Client: My target is an ACT domain-containing protein from Bacillota: MVQQLSVFLQNKPGKLAALTRALAEGGIDIRALSIADTTDFGILRLLVSDTAKAKAILDAGNYAAGITGVTVVAVPDVPGGLARVLTLLADGGVDIEYMYSLIGRGEDRAYMVFRVSDEARLLALLEQDGLSTIADAQLGIR

The starting binder is a nanobody: QVQLVESGGGLVQPGRSLRLSCAASGYTLKYDDLAWYRQAPGKQRELVASILDNGTTLYADSVKGRFTISRDNGKNTVYLQMNSLKPEDTAVYYCNVILKDYWGQGTQVTVSS

Backbone model:
Amino acid sequence: MVQQLSVFLQNKPGKLAALTRALAEGGIDIRALSIADTTDFGILRLLVSDTAKAKAILDAGNYAAGITGVTVVAVPDVPGGLARVLTLLADGGVDIEYMYSLIGRGEDRAYMVFRVSDEARLLALLEQDGLSTIADAQLGIR
Amino acid sequence: QVQLVESGGGLVQPGRSLRLSCAASGYTLKYDDLAWYRQAPGKQRELVASILDNGTTLYADSVKGRFTISRDNGKNTVYLQMNSLKPEDTAVYYCNVILKDYWGQGTQVTVSS
């Protein structure tokens, strides 16, 4: 499991910019980012270079933030590569709660973040198909 | 079929407490972010409290310090503990799975002398 920060974000102009500036001032690099907006608030999901330090920065800024375990999968970065993975999960009865991509990637591979209904089943399906999960250290996350 | 069922509403005097429950069937709440909303007569539905799958919470300013949202994934249930109730808390309270169109039918809370 890779550590994701999940952060409540106010639906006001400039709030995301202010949050990202606070992380940058603390030397935090953002490896992946996704935002889900509702009418009343946003949920910001982050993979960062230093999860504990980033959380401390967000806590000091009075953001409501917590840590969620997610799975990072190395997906073949070719036509049909993601579809193959998504089909594998669907056929295996694993629901995807959400997914998003990392910023930057290695040659011929895309790194995808998954939050799923059954992580043990996800890992078993990936192993059967010869697909790998990626650990924090491999992403340069401490 | 997904069903969310709120319970625990009622008529109470100001200053008293209520605990709302919302139990899900046909759907597992564990991986979702959850919310309580309320709607008073003639008003728009408004957010009361939210809880992420990791337990992080957010509260409307009008209820901070008085209401507590919690979840029990083992019981597939989300709760709203409402303390120090005021007449302005009178509303129908709904639970919701955030970013999904799953809503309960609501439970009435009335705070009156």

Where does it sit?

Consultant: On a site made mostly of strands. The target offers a hydrophobic patch at F8, F41 and I43, exposed backbone at G66, and a polar region including S6, R45, E97 and R115. Numbering is sequential along each chain, not an antibody scheme. All structures and outcomes here come from computation rather than experiment.

Client: With that nanobody as the parent sequence, what do Y31F, D33S, D53T and T57N do?

Consultant: The variant ranks far worse, with no reliable pose. In the parent sequence, D33 and D53 form salt bridges with target R45 and R115, respectively. Removing those charges is a plausible cause, though no change is isolated.

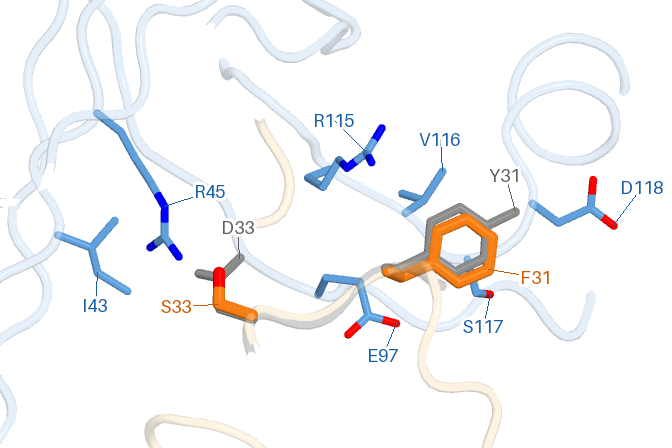
Y31F and D33S overlaid on the parent pose near target R45 and E97, with old side chains gray, new ones orange and target residues blue. Dashes in these pictures mark polar contacts in a single prediction; some don't hold up in repeat predictions, and the text doesn't count them.

Client: What about L52I with T56V?

Consultant: They are expected to hurt badly, and the placement is uncertain. Both sit in CDR2, where L52 rests against target S6, F8 and I43, and T56 hydrogen-bonds to the target's G66 backbone. Valine has threonine's shape without its hydroxyl, which may matter.

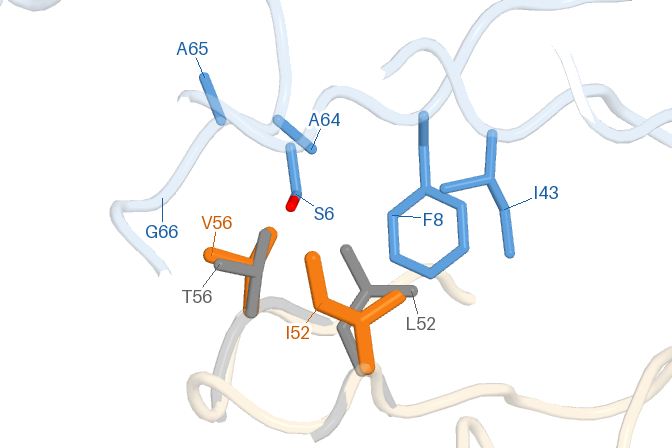
L52I and T56V near target F8, I43 and G66.

Client: And that pair plus Y31N and L58K?

Consultant: This also ranks far worse, without a trustworthy pose. It additionally removes a ring lying against target E97 and S117, and puts a charge where leucine meets target F8 and F41.

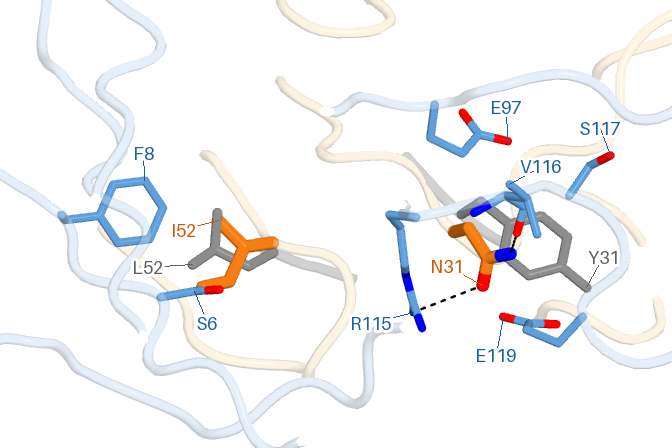
Y31N and L52I with target F8, E97 and S117.

Client: How do D32E and L58T fare?

Consultant: They are predicted to destabilize the complex greatly. No dependable pose emerges, but glutamate retains the negative charge that sits near target E97, and threonine may cover the target's phenylalanines less well than leucine.

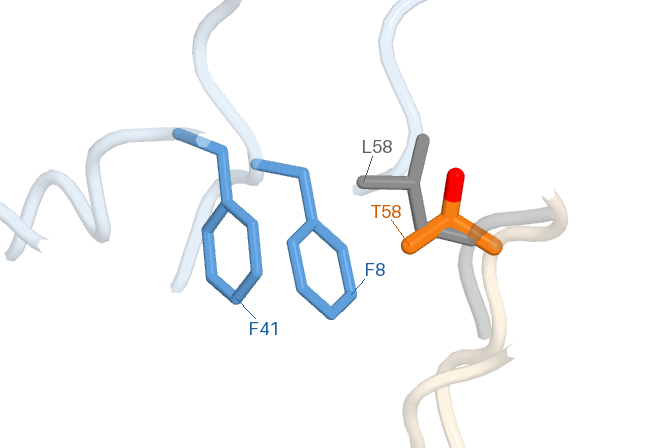
L58T beside target F8 and F41.

Client: T56I with L99N?

Consultant: That ranks far worse, and its geometry is unresolved. Position 56 loses its hydroxyl, while CDR3 loses the leucine touching target T38. Either could be responsible.

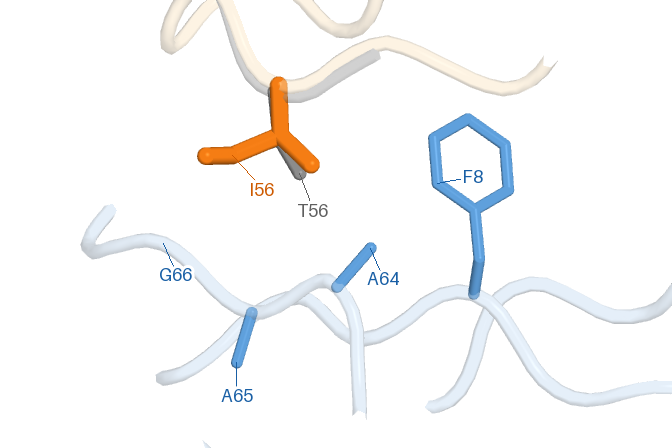
T56I near target F8, A64, A65 and G66.

Client: What happens with D53E and L58M?

Consultant: The ranking is essentially unchanged, so the parent sequence stays. E53 keeps the salt bridge to target R115, and M58 still covers target F8 and F41, although binder S50 loses touch with F41. Preserving charge and hydrophobicity seems to be tolerated.

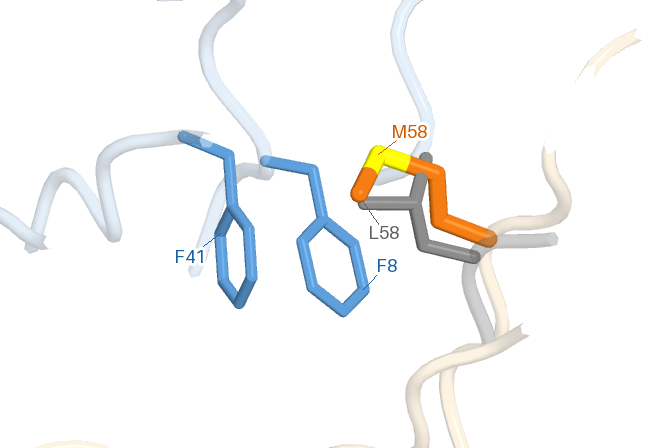
L58M beside target F8 and F41.

Client: And Y27D with Y31F, in CDR1?

Consultant: This variant ranks better and becomes the parent sequence. F31 still lies against target E97 and S117, without tyrosine's hydrogen bond to the S117 backbone. Y27 only grazes target E97, and D27 has no persistent contact. These contacts don't explain the gain.

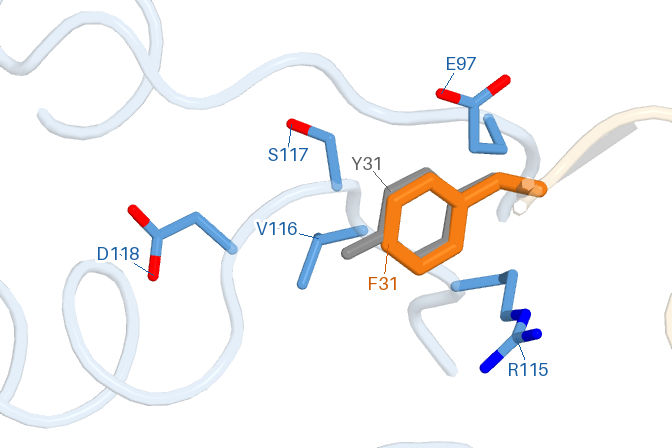
Y31F near target E97 and S117.

Client: From there, what do L29D and T56V do?

Consultant: They are expected to hurt considerably. V56 keeps its packing but loses the hydrogen bond to target G66, and binder L52 leaves target S6. D29 only brushes the target, and a new salt bridge from binder K30 to target D95 apparently cannot compensate.

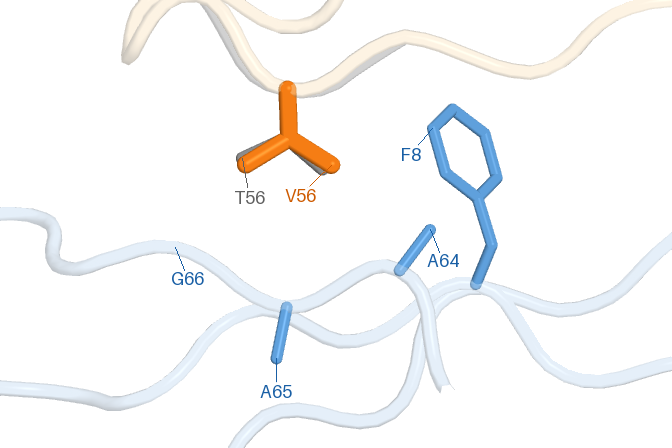
T56V against target F8, A64, A65 and G66.

Client: F31N together with N54E?

Consultant: The pair ranks far worse. N31 loses the ring's contact with target S117. N54 touches target G66 and I67 and hydrogen-bonds to T68, whereas E54 bonds to target S6 and merely rests on T68. The cost could lie at either position.

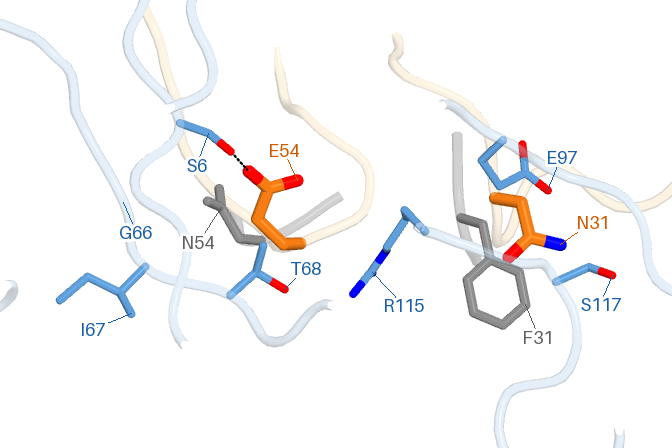
N54E and F31N with target S6, T68, E97 and S117.

Client: What if N54E comes with L29D?

Consultant: That is predicted to destabilize the complex. E54 gains hydrogen bonds to target Q4, S6 and Y98 and a salt bridge to R45. However, binder D29 and D53 sit near target D95 and E97, respectively, and binder F31 loses its packing. Repulsion and lost packing may outweigh the new bonds.

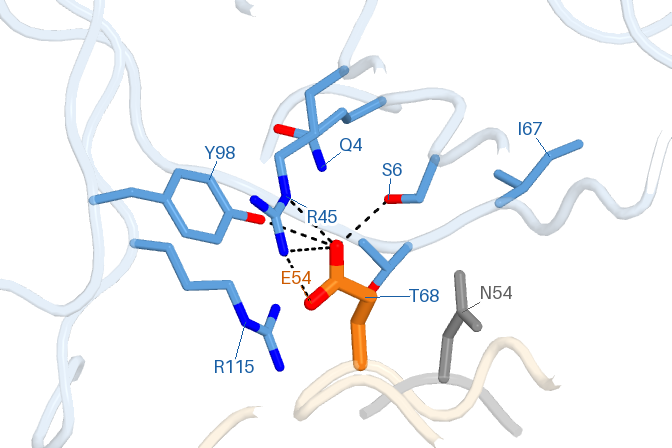
N54E among target Q4, S6, R45 and Y98.

Client: How about F31Y, L52I, N54E and L58K?

Consultant: Together they rank worse, despite new salt bridges from E54 to target R115 and from binder D53 to target R45. K58 touches target F8 and A64 but gives up F41, so poorer cover of the aromatic patch is one possible reason.

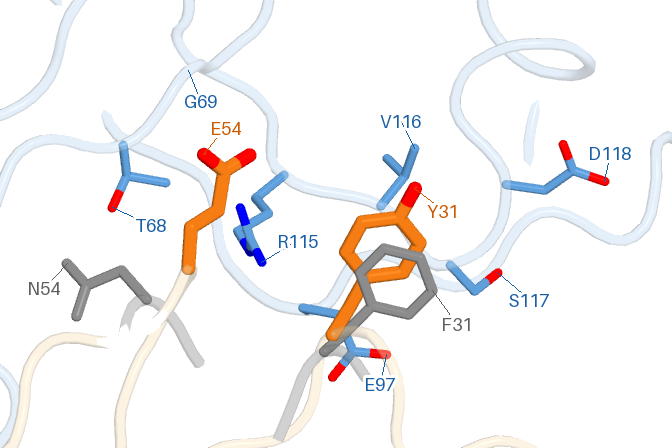
F31Y and N54E near target T68, E97, R115 and S117.

Client: And L52I with T56V on the current parent sequence?

Consultant: A large destabilization is predicted. I52 loses leucine's contact with target I43, and V56 lacks the bond to target G66. That bond seems valuable in this arrangement of CDR2.

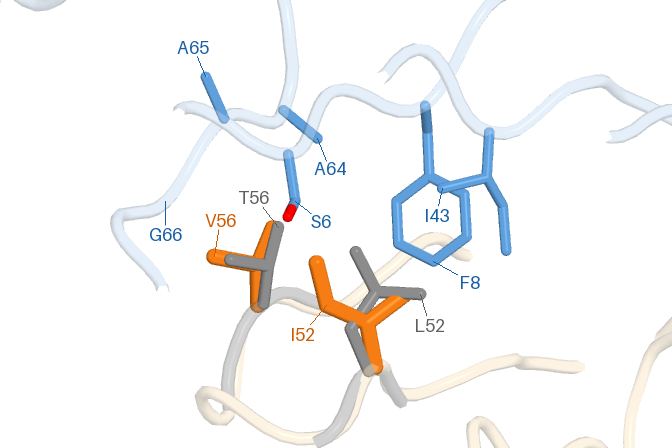
L52I and T56V with target S6, F8, I43 and G66.

Client: What about pairing L52I with N54E?

Consultant: This is predicted to stabilize the complex, and both changes enter the parent sequence. Their own contacts shrink: I52 retains target F8 and I43, and E54 touches target T68. The gain may come through their neighbor D53, which now hydrogen-bonds to target Q4 and S6. Binder T56 leaves target A64 and touches G66 without a hydrogen bond.

The earlier variant with this pair also carries F31Y and L58K, so at least one of those appears costly.

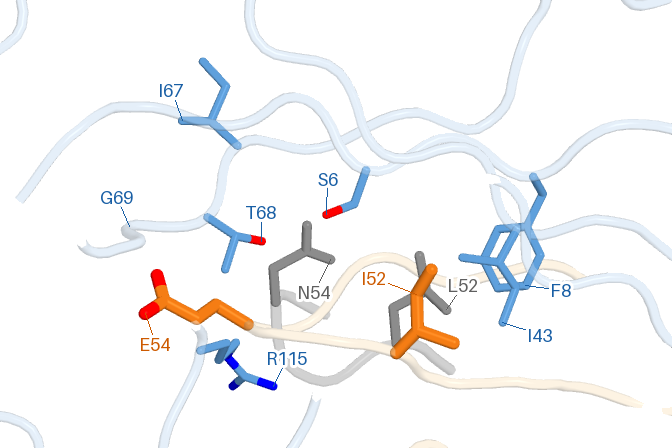
L52I and N54E near target S6, F8, I43 and T68.

Client: Then E54H and T56I?

Consultant: They are expected to hurt. H54 trades contact with target T68 for a hydrogen bond to E97, and the bulkier I56 loses target A65. Binder D53 also loses its bond to target Q4, suggesting a disturbed polar network.

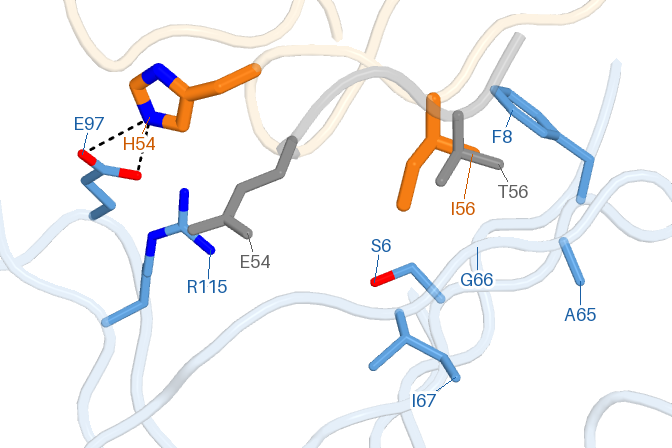
E54H and T56I with target F8, G66 and E97.

Client: What do I52L, D53S, E54D and L58N give?

Consultant: A variant that ranks far worse. In the parent sequence, D53 hydrogen-bonds to target Q4, S6 and Y98 and pairs with R45 and R115. Neutral S53 replaces all that with a bond to target E97. N58 also loses target F41. Those losses probably matter most, since L52 keeps its packing and D54 gains a bond to target S6.

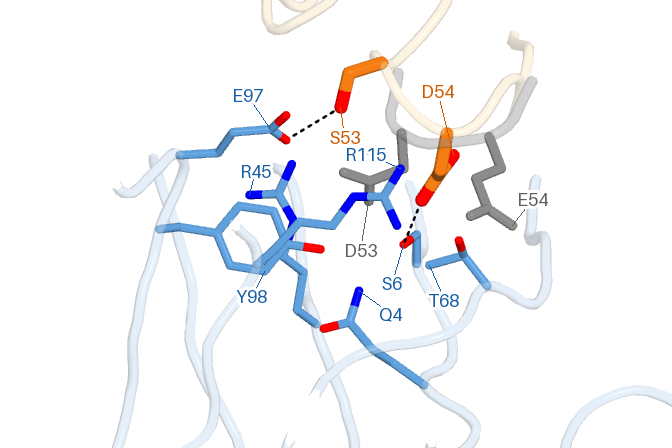
D53S and E54D among target S6, R45, E97 and R115.

Client: And L29D, F31N, D32A and T56V?

Consultant: This combination ranks better and is carried forward. A32 removes a negative charge near target E97, which may offset N31's faint contact and the loss of binder D53's bridge to target R115. D29 makes no lasting contact. V56 keeps threonine's packing on target F8, A65 and G66, and this parent sequence has no hydrogen bond there to lose, which could explain why valine is now tolerated. No single change can take the credit.

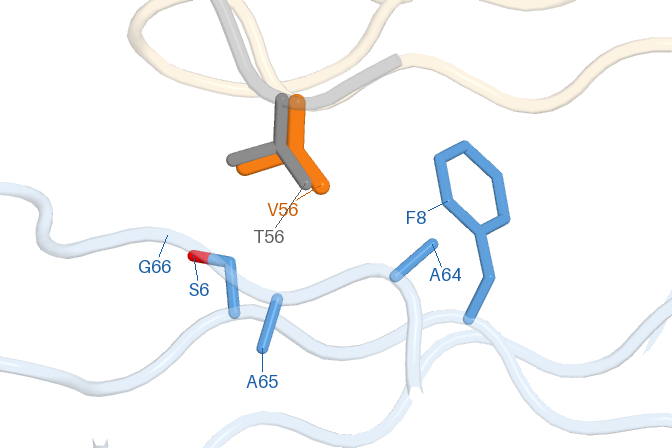
T56V beside target F8, A65 and G66.

Client: Which design is best overall?

Consultant: That last variant, which ranks far better than the start and has a confidently predicted interface. It carries Y27D, L29D, Y31N, D32A, L52I, N54E and T56V: QVQLVESGGGLVQPGRSLRLSCAASGDTDKNADLAWYRQAPGKQRELVASIIDEGVTLYADSVKGRFTISRDNGKNTVYLQMNSLKPEDTAVYYCNVILKDYWGQGTQVTVSS

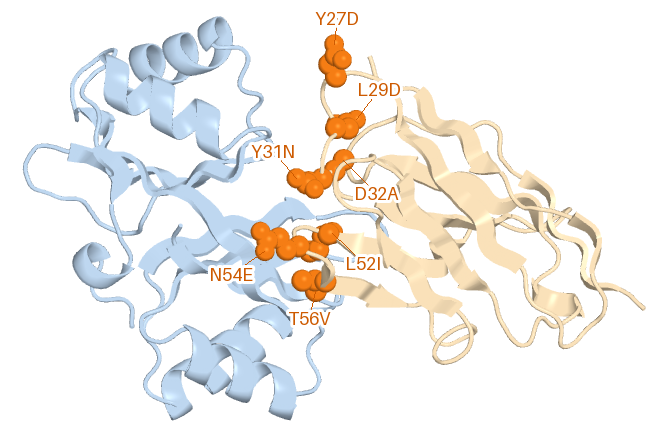
The final complex, with the target pale blue, the binder pale orange and side chains that differ from the start as orange spheres.

Client: So what does this target want from a binder?

Consultant: The predictions favor an interface centered on CDR2, with hydrophobic side chains over target F8, F41 and I43. Binder I52, V56 and L58 provide these, supported by L47, S50 and I98. Methionine appears acceptable at 58, while every variant with a polar or charged residue there ranks worse.

They also favor acids facing the target's arginines. In the final design, binder D33 and D53 pair with target R45, and E54 with target R115. D53 also bonds to target Q4, S6 and Y98. Elsewhere, binder Y37 hydrogen-bonds to target D40, and L99 rests on target T38.

The predictions argue against neutralizing binder positions 33 and 53, and probably against placing acids near target E97. At binder position 56, they favor threonine while it bonds to the target backbone, and tolerate valine once that bond is absent. Because every variant combines changes, these preferences are inferences that depend on the surrounding sequence.